Design review of a minibinder against a Veillonella 3H domain-containing protein

The target is a 3H domain-containing protein from Veillonella, and the sequence used here may represent a single domain of it. The binding site consists mainly of beta strands and their adjoining loops, offering a mixture of hydrophobic side chains, charged groups and backbone hydrogen-bonding partners.

Target sequence: MRNKERQQTIIRYLAKANAPIAGGELAEMCGVSRPIIVGDIAALRQEGYPILSTPRGYTMTMPGSSSVKRIIVCRHDAARVEEELTTIIAMGGVMYTIGVEHDVYGHIEASLYIRTLEECRQFIEKFASSANQLLSTVSGGVHTHLIGADTPERLSLIIDTLRQKGFLYETVVS

Starting binder, 79 residues: GRLILVETESEAERRARALGRRVAREENASSYKVRLMIYDSGDDDDPDFIEAVVVVFFRRKGEKPLRVRELKMRLRRER

The starting binder meets the target through its second, third and fourth strands and nearby loops. Its nonpolar contacts include target Ile71, Val73, Val142 and Leu146, while its salt bridges reach target Glu101, Asp103 and Glu109.

All structures and binding effects described here are computed predictions, and none is a measurement. Each variant carries one or more swaps and is compared with the reference, meaning the best design up to that point.

1. With p.Arg35Pro in the binder's second strand, predicted binding is weaker than for the starting design. Binder Arg35 forms salt bridges with target Glu101 and Glu109, and both lies against and hydrogen-bonds to target His107. The proline variant cannot be placed reliably on the target, so its contacts are unknown. Proline removes the positive charge and also lacks the backbone NH used in strand pairing, and either could account for the decline. The starting design remains the reference.

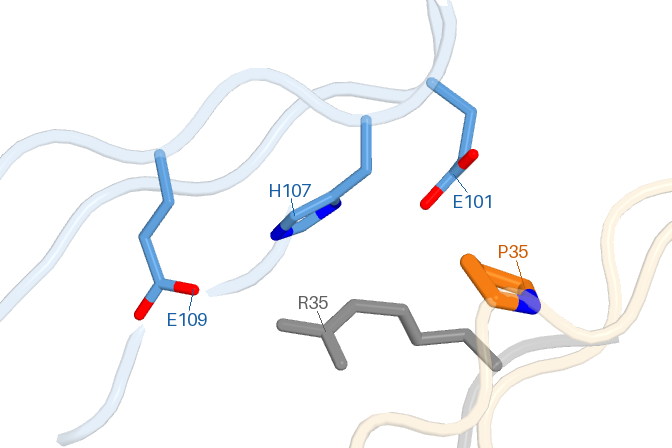
The p.Arg35Pro variant is laid onto the earlier pose, with the old side chain in gray, the new one in orange, and target Glu101, His107 and Glu109 in blue. Dashes in these pictures mark polar contacts in a single prediction; the text goes by what most predictions agree on, which may be fewer bonds.

2. The swap p.Leu19Phe, in the binder's first helix, comes out ahead in the prediction. Binder Leu19 only grazes target Val173, and Phe19 has no consistent target contact, so the effect appears indirect. Elsewhere, binder Asp43 now rests against target Val68, and binder Val55 against target Val73. The backbone hydrogen bond to target Tyr169 passes from binder Leu66 to binder Val68, which gives up its bond to target Thr171, while binder Arg69 leaves target Val173. The larger ring may adjust how the helix supports the binding strands. This variant becomes the reference.

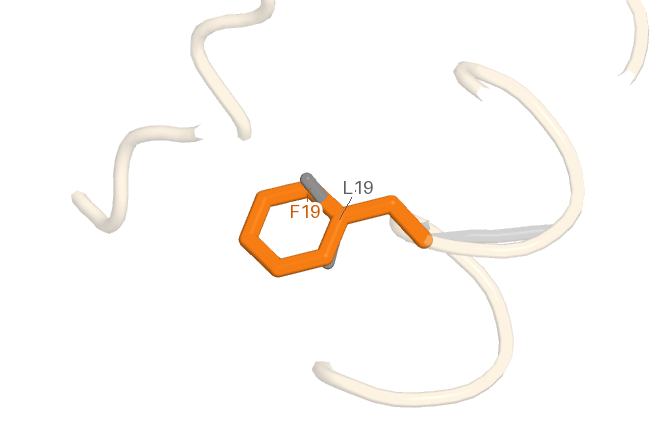
The p.Leu19Phe swap is shown with the old binder laid onto the new pose and no target residue near enough to draw.

3. Predicted binding is essentially unchanged by p.Ser41Asn, in the loop after the binder's second strand. Serine and asparagine both hydrogen-bond through their backbone to the backbone of target Lys69. That interaction needs no particular side chain, which probably explains why another small polar residue serves equally well. The reference keeps Ser41.

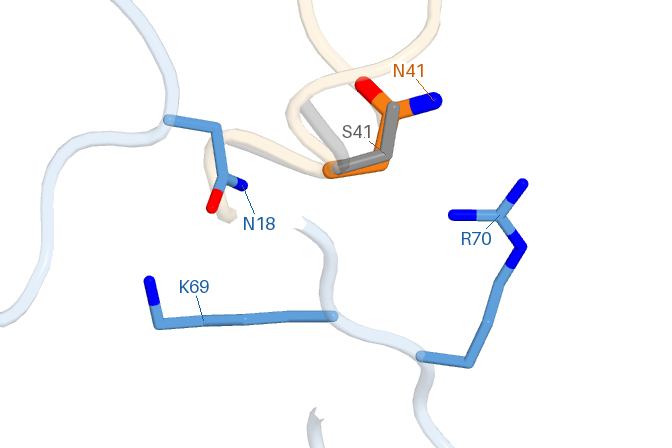
Target Asn18, Lys69 and Arg70 accompany p.Ser41Asn, with the old binder laid onto the new pose.

4. The loop swaps p.Asp40Gly, p.Ser41Thr, p.Gly42Tyr and p.Leu66Arg together come out far behind in the prediction. In the reference, binder Ser41 pairs with the backbone of target Lys69, binder Asp40 brushes that same lysine, and binder Gly42 skims target Ser67 and Val68. Binder Leu66 has only glancing contact with target Arg75, Ser139, Val142 and Tyr169. No dependable pose emerges for the variant. A flexible glycine beside a branched threonine might disturb the backbone pairing, but the loss cannot be assigned to any one swap. None is carried forward.

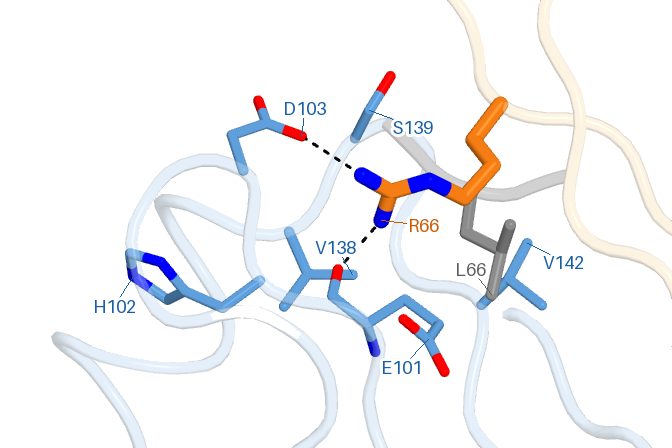
The p.Leu66Arg swap is drawn with target Glu101, His102, Asp103, Val138, Ser139 and Val142.

5. On its own, p.Gly42Tyr comes out level with the reference in the prediction. Where the loop glycine only skims the target, binder Tyr42 makes a backbone-to-backbone hydrogen bond with target Ser67. Binder Asp40 gains a backbone hydrogen bond to target Lys69, and binder Ser41 trades its backbone pairing with that lysine for packing and a side-chain bond to its backbone. Meanwhile, binder Arg35 loses its hydrogen bond to target His107, and binder Asp43 leaves target Val68. Gains and losses seem to cancel, and this swap alone does not reproduce the drop in variant 4. Gly42 stays in the reference.

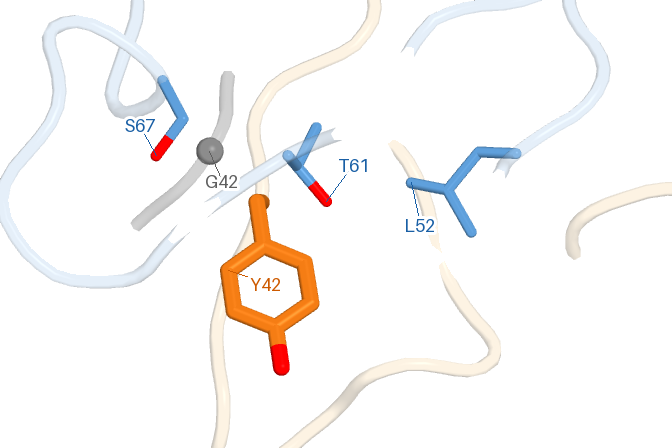
The p.Gly42Tyr swap appears with target Leu52, Thr61 and Ser67, with the old binder laid onto the new pose.

6. In the binder's third strand, p.Val55Ala leaves predicted binding about the same. Binder Val55 sits against target Val73, whereas the shorter alanine makes no lasting contact. This small hydrophobic contact apparently contributes little, perhaps because binder Val68 also covers target Val73. The reference is unchanged.

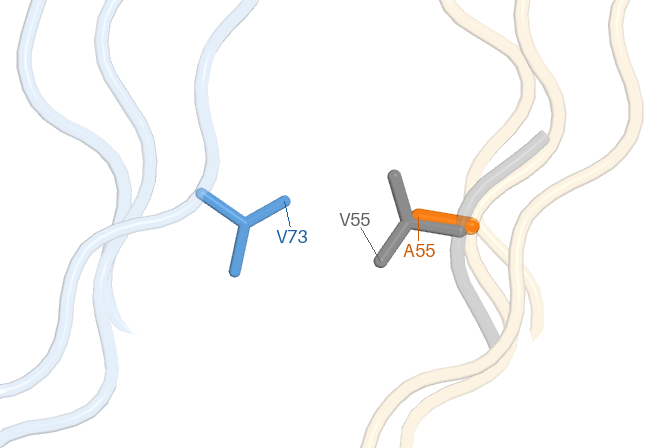
The p.Val55Ala swap is shown beside target Val73.

7. Combining p.Arg35Lys, p.Asp43Leu, p.Leu66Phe and p.Arg67Val makes predicted binding weaker. Binder Lys35 still lies against target His107 but lacks arginine's hydrogen bond to it and the salt bridge to target Glu101. In the loops, binder Leu43 keeps contact with target Val68 and adds target Pro152, but loses aspartate's salt bridge to target Arg70. Binder Phe66 takes over the backbone bond to target Tyr169 from binder Val68. On the fourth strand, binder Val67 only grazes that tyrosine, as the arginine does. The lost polar contacts are a plausible cause, since lysine lacks arginine's broad hydrogen-bonding head, but the swaps are not separated. The set is not kept.

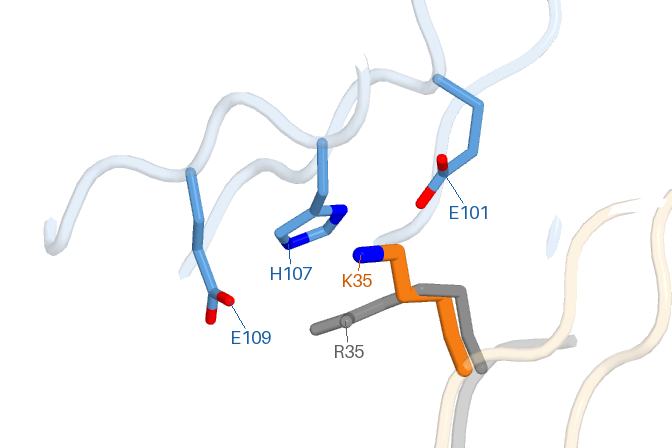
Target Glu101, His107 and Glu109 are drawn around p.Arg35Lys.

8. Predicted binding is much weaker with p.Phe57Asp, in the binder's third strand. The ring of binder Phe57 rests on target Glu101 and Val142, while the aspartate variant has no trustworthy bound arrangement. The swap removes a broad nonpolar surface and would put a negative charge beside the target glutamate, so lost packing and repulsion probably both contribute. The reference retains Phe57.

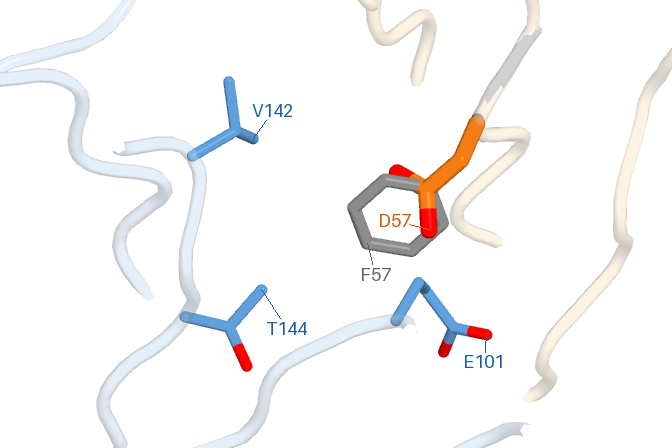
The p.Phe57Asp variant is laid onto the earlier pose beside target Glu101, Val142 and Thr144.

9. Farther along the third strand, p.Arg59Tyr makes no appreciable difference to predicted binding. Binder Arg59 forms a salt bridge with target Asp103, which the tyrosine only brushes. The bridge may bring little net benefit, as is common when charged groups can interact with water instead. The swap is not adopted.

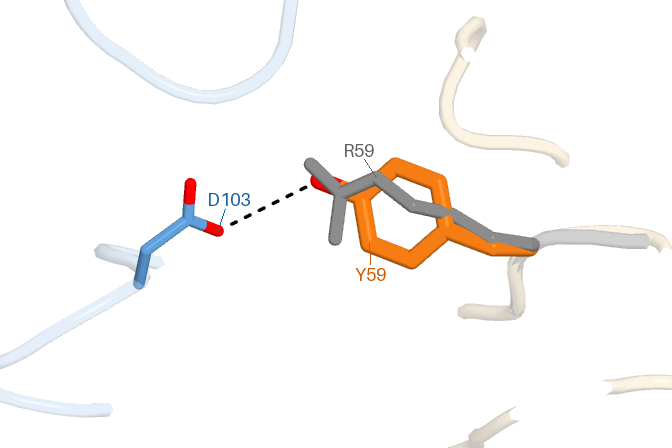
The p.Arg59Tyr swap is shown with target Asp103.

10. At the same position, p.Arg59Leu comes out about even in the prediction. Leucine has no persistent target contact, so the bridge to target Asp103 disappears, as does the one between binder Asp43 and target Arg70. Together with the tyrosine result, this suggests that binder position 59 does not need a charge. It also makes the lost Asp43 bridge a less likely explanation for variant 7. The reference stays as it is.

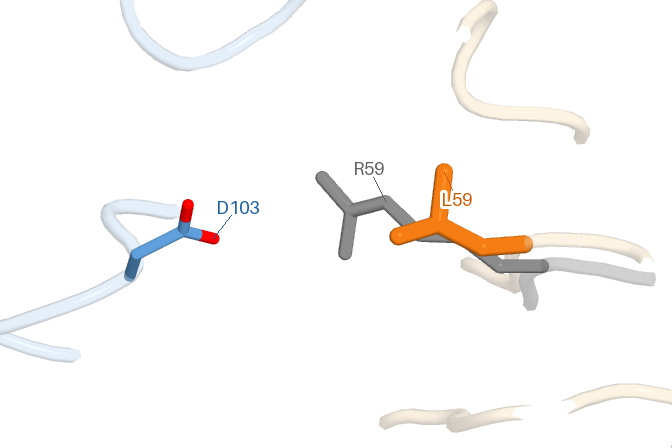
Target Asp103 is drawn next to p.Arg59Leu.

11. The loop swap p.Ser41Trp comes out far behind in the prediction. Binder Ser41 pairs with the backbone of target Lys69, but with tryptophan the placement of the binder becomes uncertain. Because asparagine is tolerated here, size is a likely explanation: the bulky indole may not fit while the two backbones remain close enough to bond. Serine is retained.

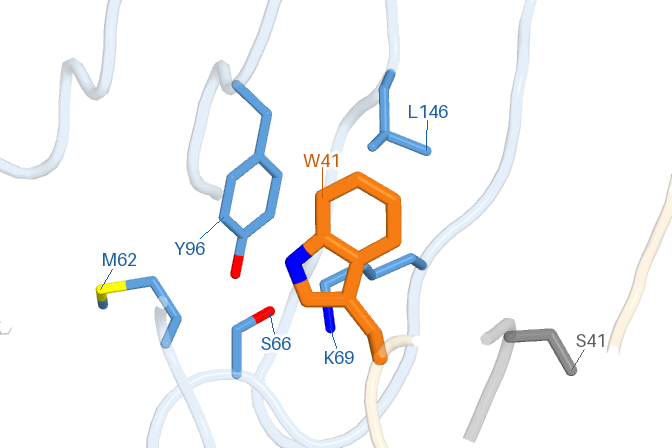
The p.Ser41Trp variant is laid onto the earlier pose among target Met62, Ser66, Lys69, Tyr96 and Leu146.

12. With p.Lys72Arg in the binder's fourth strand, predicted binding is much stronger. Both side chains place a positive charge near target Arg70, but binder Arg72 also hydrogen-bonds to the backbone of target Ile71. Its longer reach and additional donor groups probably allow this bond, which appears to outweigh any repulsion. The salt bridge from binder Asp43 to target Arg70 is lost, again suggesting that it is dispensable. This variant becomes the reference, carrying Phe19 and Arg72.

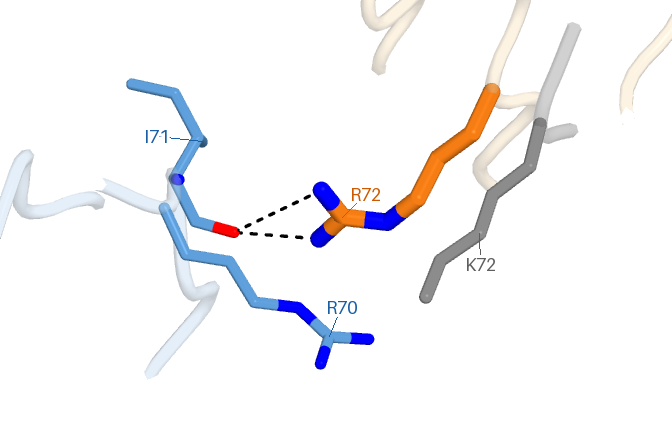
The p.Lys72Arg swap is shown with target Arg70 and Ile71.

13. A variant with p.Met37Leu, p.Tyr39Asp, p.Ser41Tyr and p.Phe57His has much weaker predicted binding. On the reference's second strand, Met37 lies against target Ile71, while binder Tyr39 contacts target Lys16, Lys69, Arg70, Ile71 and Leu146 and hydrogen-bonds to the backbone of that isoleucine. The variant yields no reliable pose for comparison. Aspartate could hardly cover the surface that tyrosine does, a large ring at binder position 41 recalls variant 11, and histidine offers a more polar face to target Glu101 and Val142. Any of these could contribute, and none of the swaps is kept.

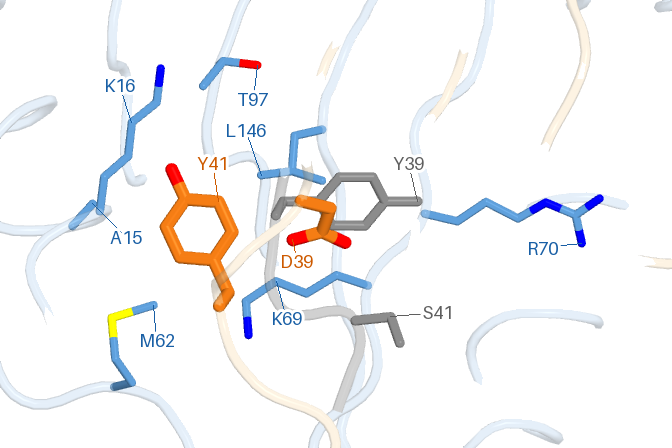
The p.Tyr39Asp and p.Ser41Tyr swaps are drawn with target Ala15, Lys16, Met62, Lys69, Arg70, Thr97 and Leu146.

14. Together, p.Lys33Ala, p.Asp44Pro, p.Asp45Arg and p.Val55Leu come out ahead in the prediction. The binder's loop aspartates at 44 and 45 have no stable target contact, whereas Pro44 and Arg45 both settle against target Pro152. Binder Leu55 preserves the contact with target Val73. On the second strand, binder Lys33 grazes target Glu101, His102 and Gly106, and alanine grazes only the glutamate. New packing also joins binder Met37 to target His107, binder Glu70 to target Thr171, and binder Arg72 to target Arg70, while binder Asp43 leaves target Pro152 and binder Phe57 leaves target Val142. A stiffer, less acidic loop may help seat the binder, although no single swap can take the credit. All four enter the reference.

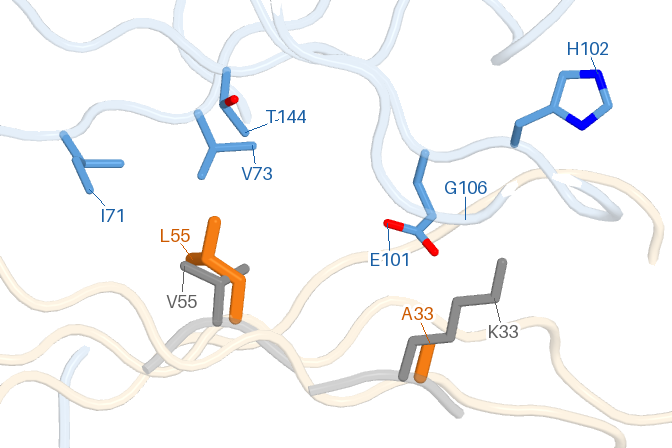
The p.Lys33Ala and p.Val55Leu swaps appear with target Ile71, Val73, Glu101, His102, Gly106 and Thr144.

15. Reversing a fourth-strand charge with p.Arg72Asp makes predicted binding weaker. Binder Arg72 lies along target Arg70 and hydrogen-bonds to the backbone of target Ile71, while aspartate holds no consistent contact. Binder Met37 also loses target His107, and binder Pro44 and Arg45 lose target Pro152. Although its charge complements target Arg70, aspartate is short and its carboxylate cannot donate the hydrogen bond. Across lysine, arginine and aspartate, reach and bonding geometry therefore seem to matter more than charge matching. The reference keeps Arg72.

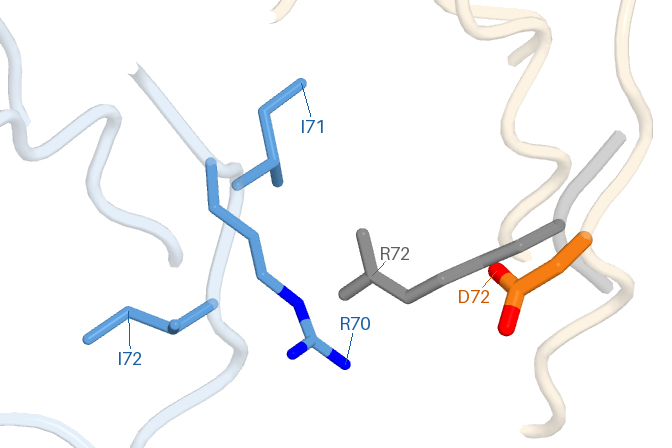
The p.Arg72Asp swap is shown with target Arg70, Ile71 and Ile72.

The best design overall is variant 14, which carries p.Leu19Phe, p.Lys33Ala, p.Asp44Pro, p.Asp45Arg, p.Val55Leu and p.Lys72Arg. It comes out far ahead of the starting design in the prediction, and its interface is modelled with confidence.

Final binder sequence: GRLILVETESEAERRARAFGRRVAREENASSYAVRLMIYDSGDPRDPDFIEAVVLVFFRRKGEKPLRVRELRMRLRRER

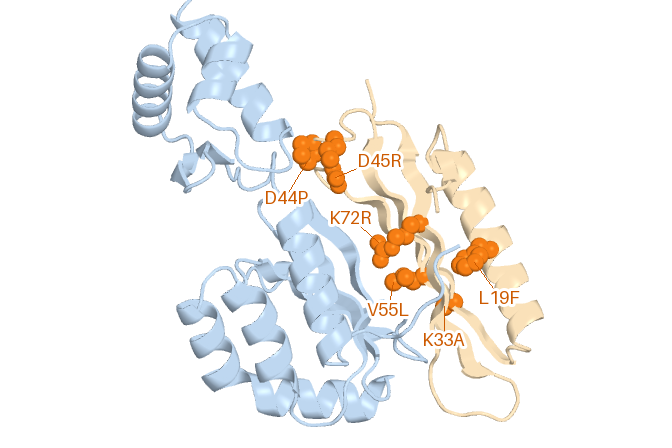
The whole final complex is shown with the target in pale blue, the binder in pale orange, and side chains that differ from the start as orange spheres.

The predictions favor a binder that hydrogen-bonds to the target backbone at Lys69 and Ile71 while covering the nonpolar surface nearby. This calls for a small polar residue, serine or asparagine, at binder position 41 and arginine at position 72, despite the neighboring positive charge on the target. Binder Tyr39 supplies both packing and a hydrogen bond, with binder Met37 alongside it on target Ile71, although neither is varied alone. Around target Glu101 and His107, the favored binder residues are arginine at 35, for charge pairing and packing, and phenylalanine at 57, for its broad nonpolar face.

Binder Val68 and Glu70 extend the modelled interface to target Tyr169 and Thr171, but alternatives there are untested. The predictions also favor phenylalanine at binder position 19, apparently indirectly, and binder Ala33, Pro44, Arg45 and Leu55 as a group. Binder positions 42, 55 and 59 tolerate the single swaps tried. The binder residues to avoid, on these predictions, are proline at strand position 35, a bulky ring at 41, and aspartate at either 57 or 72.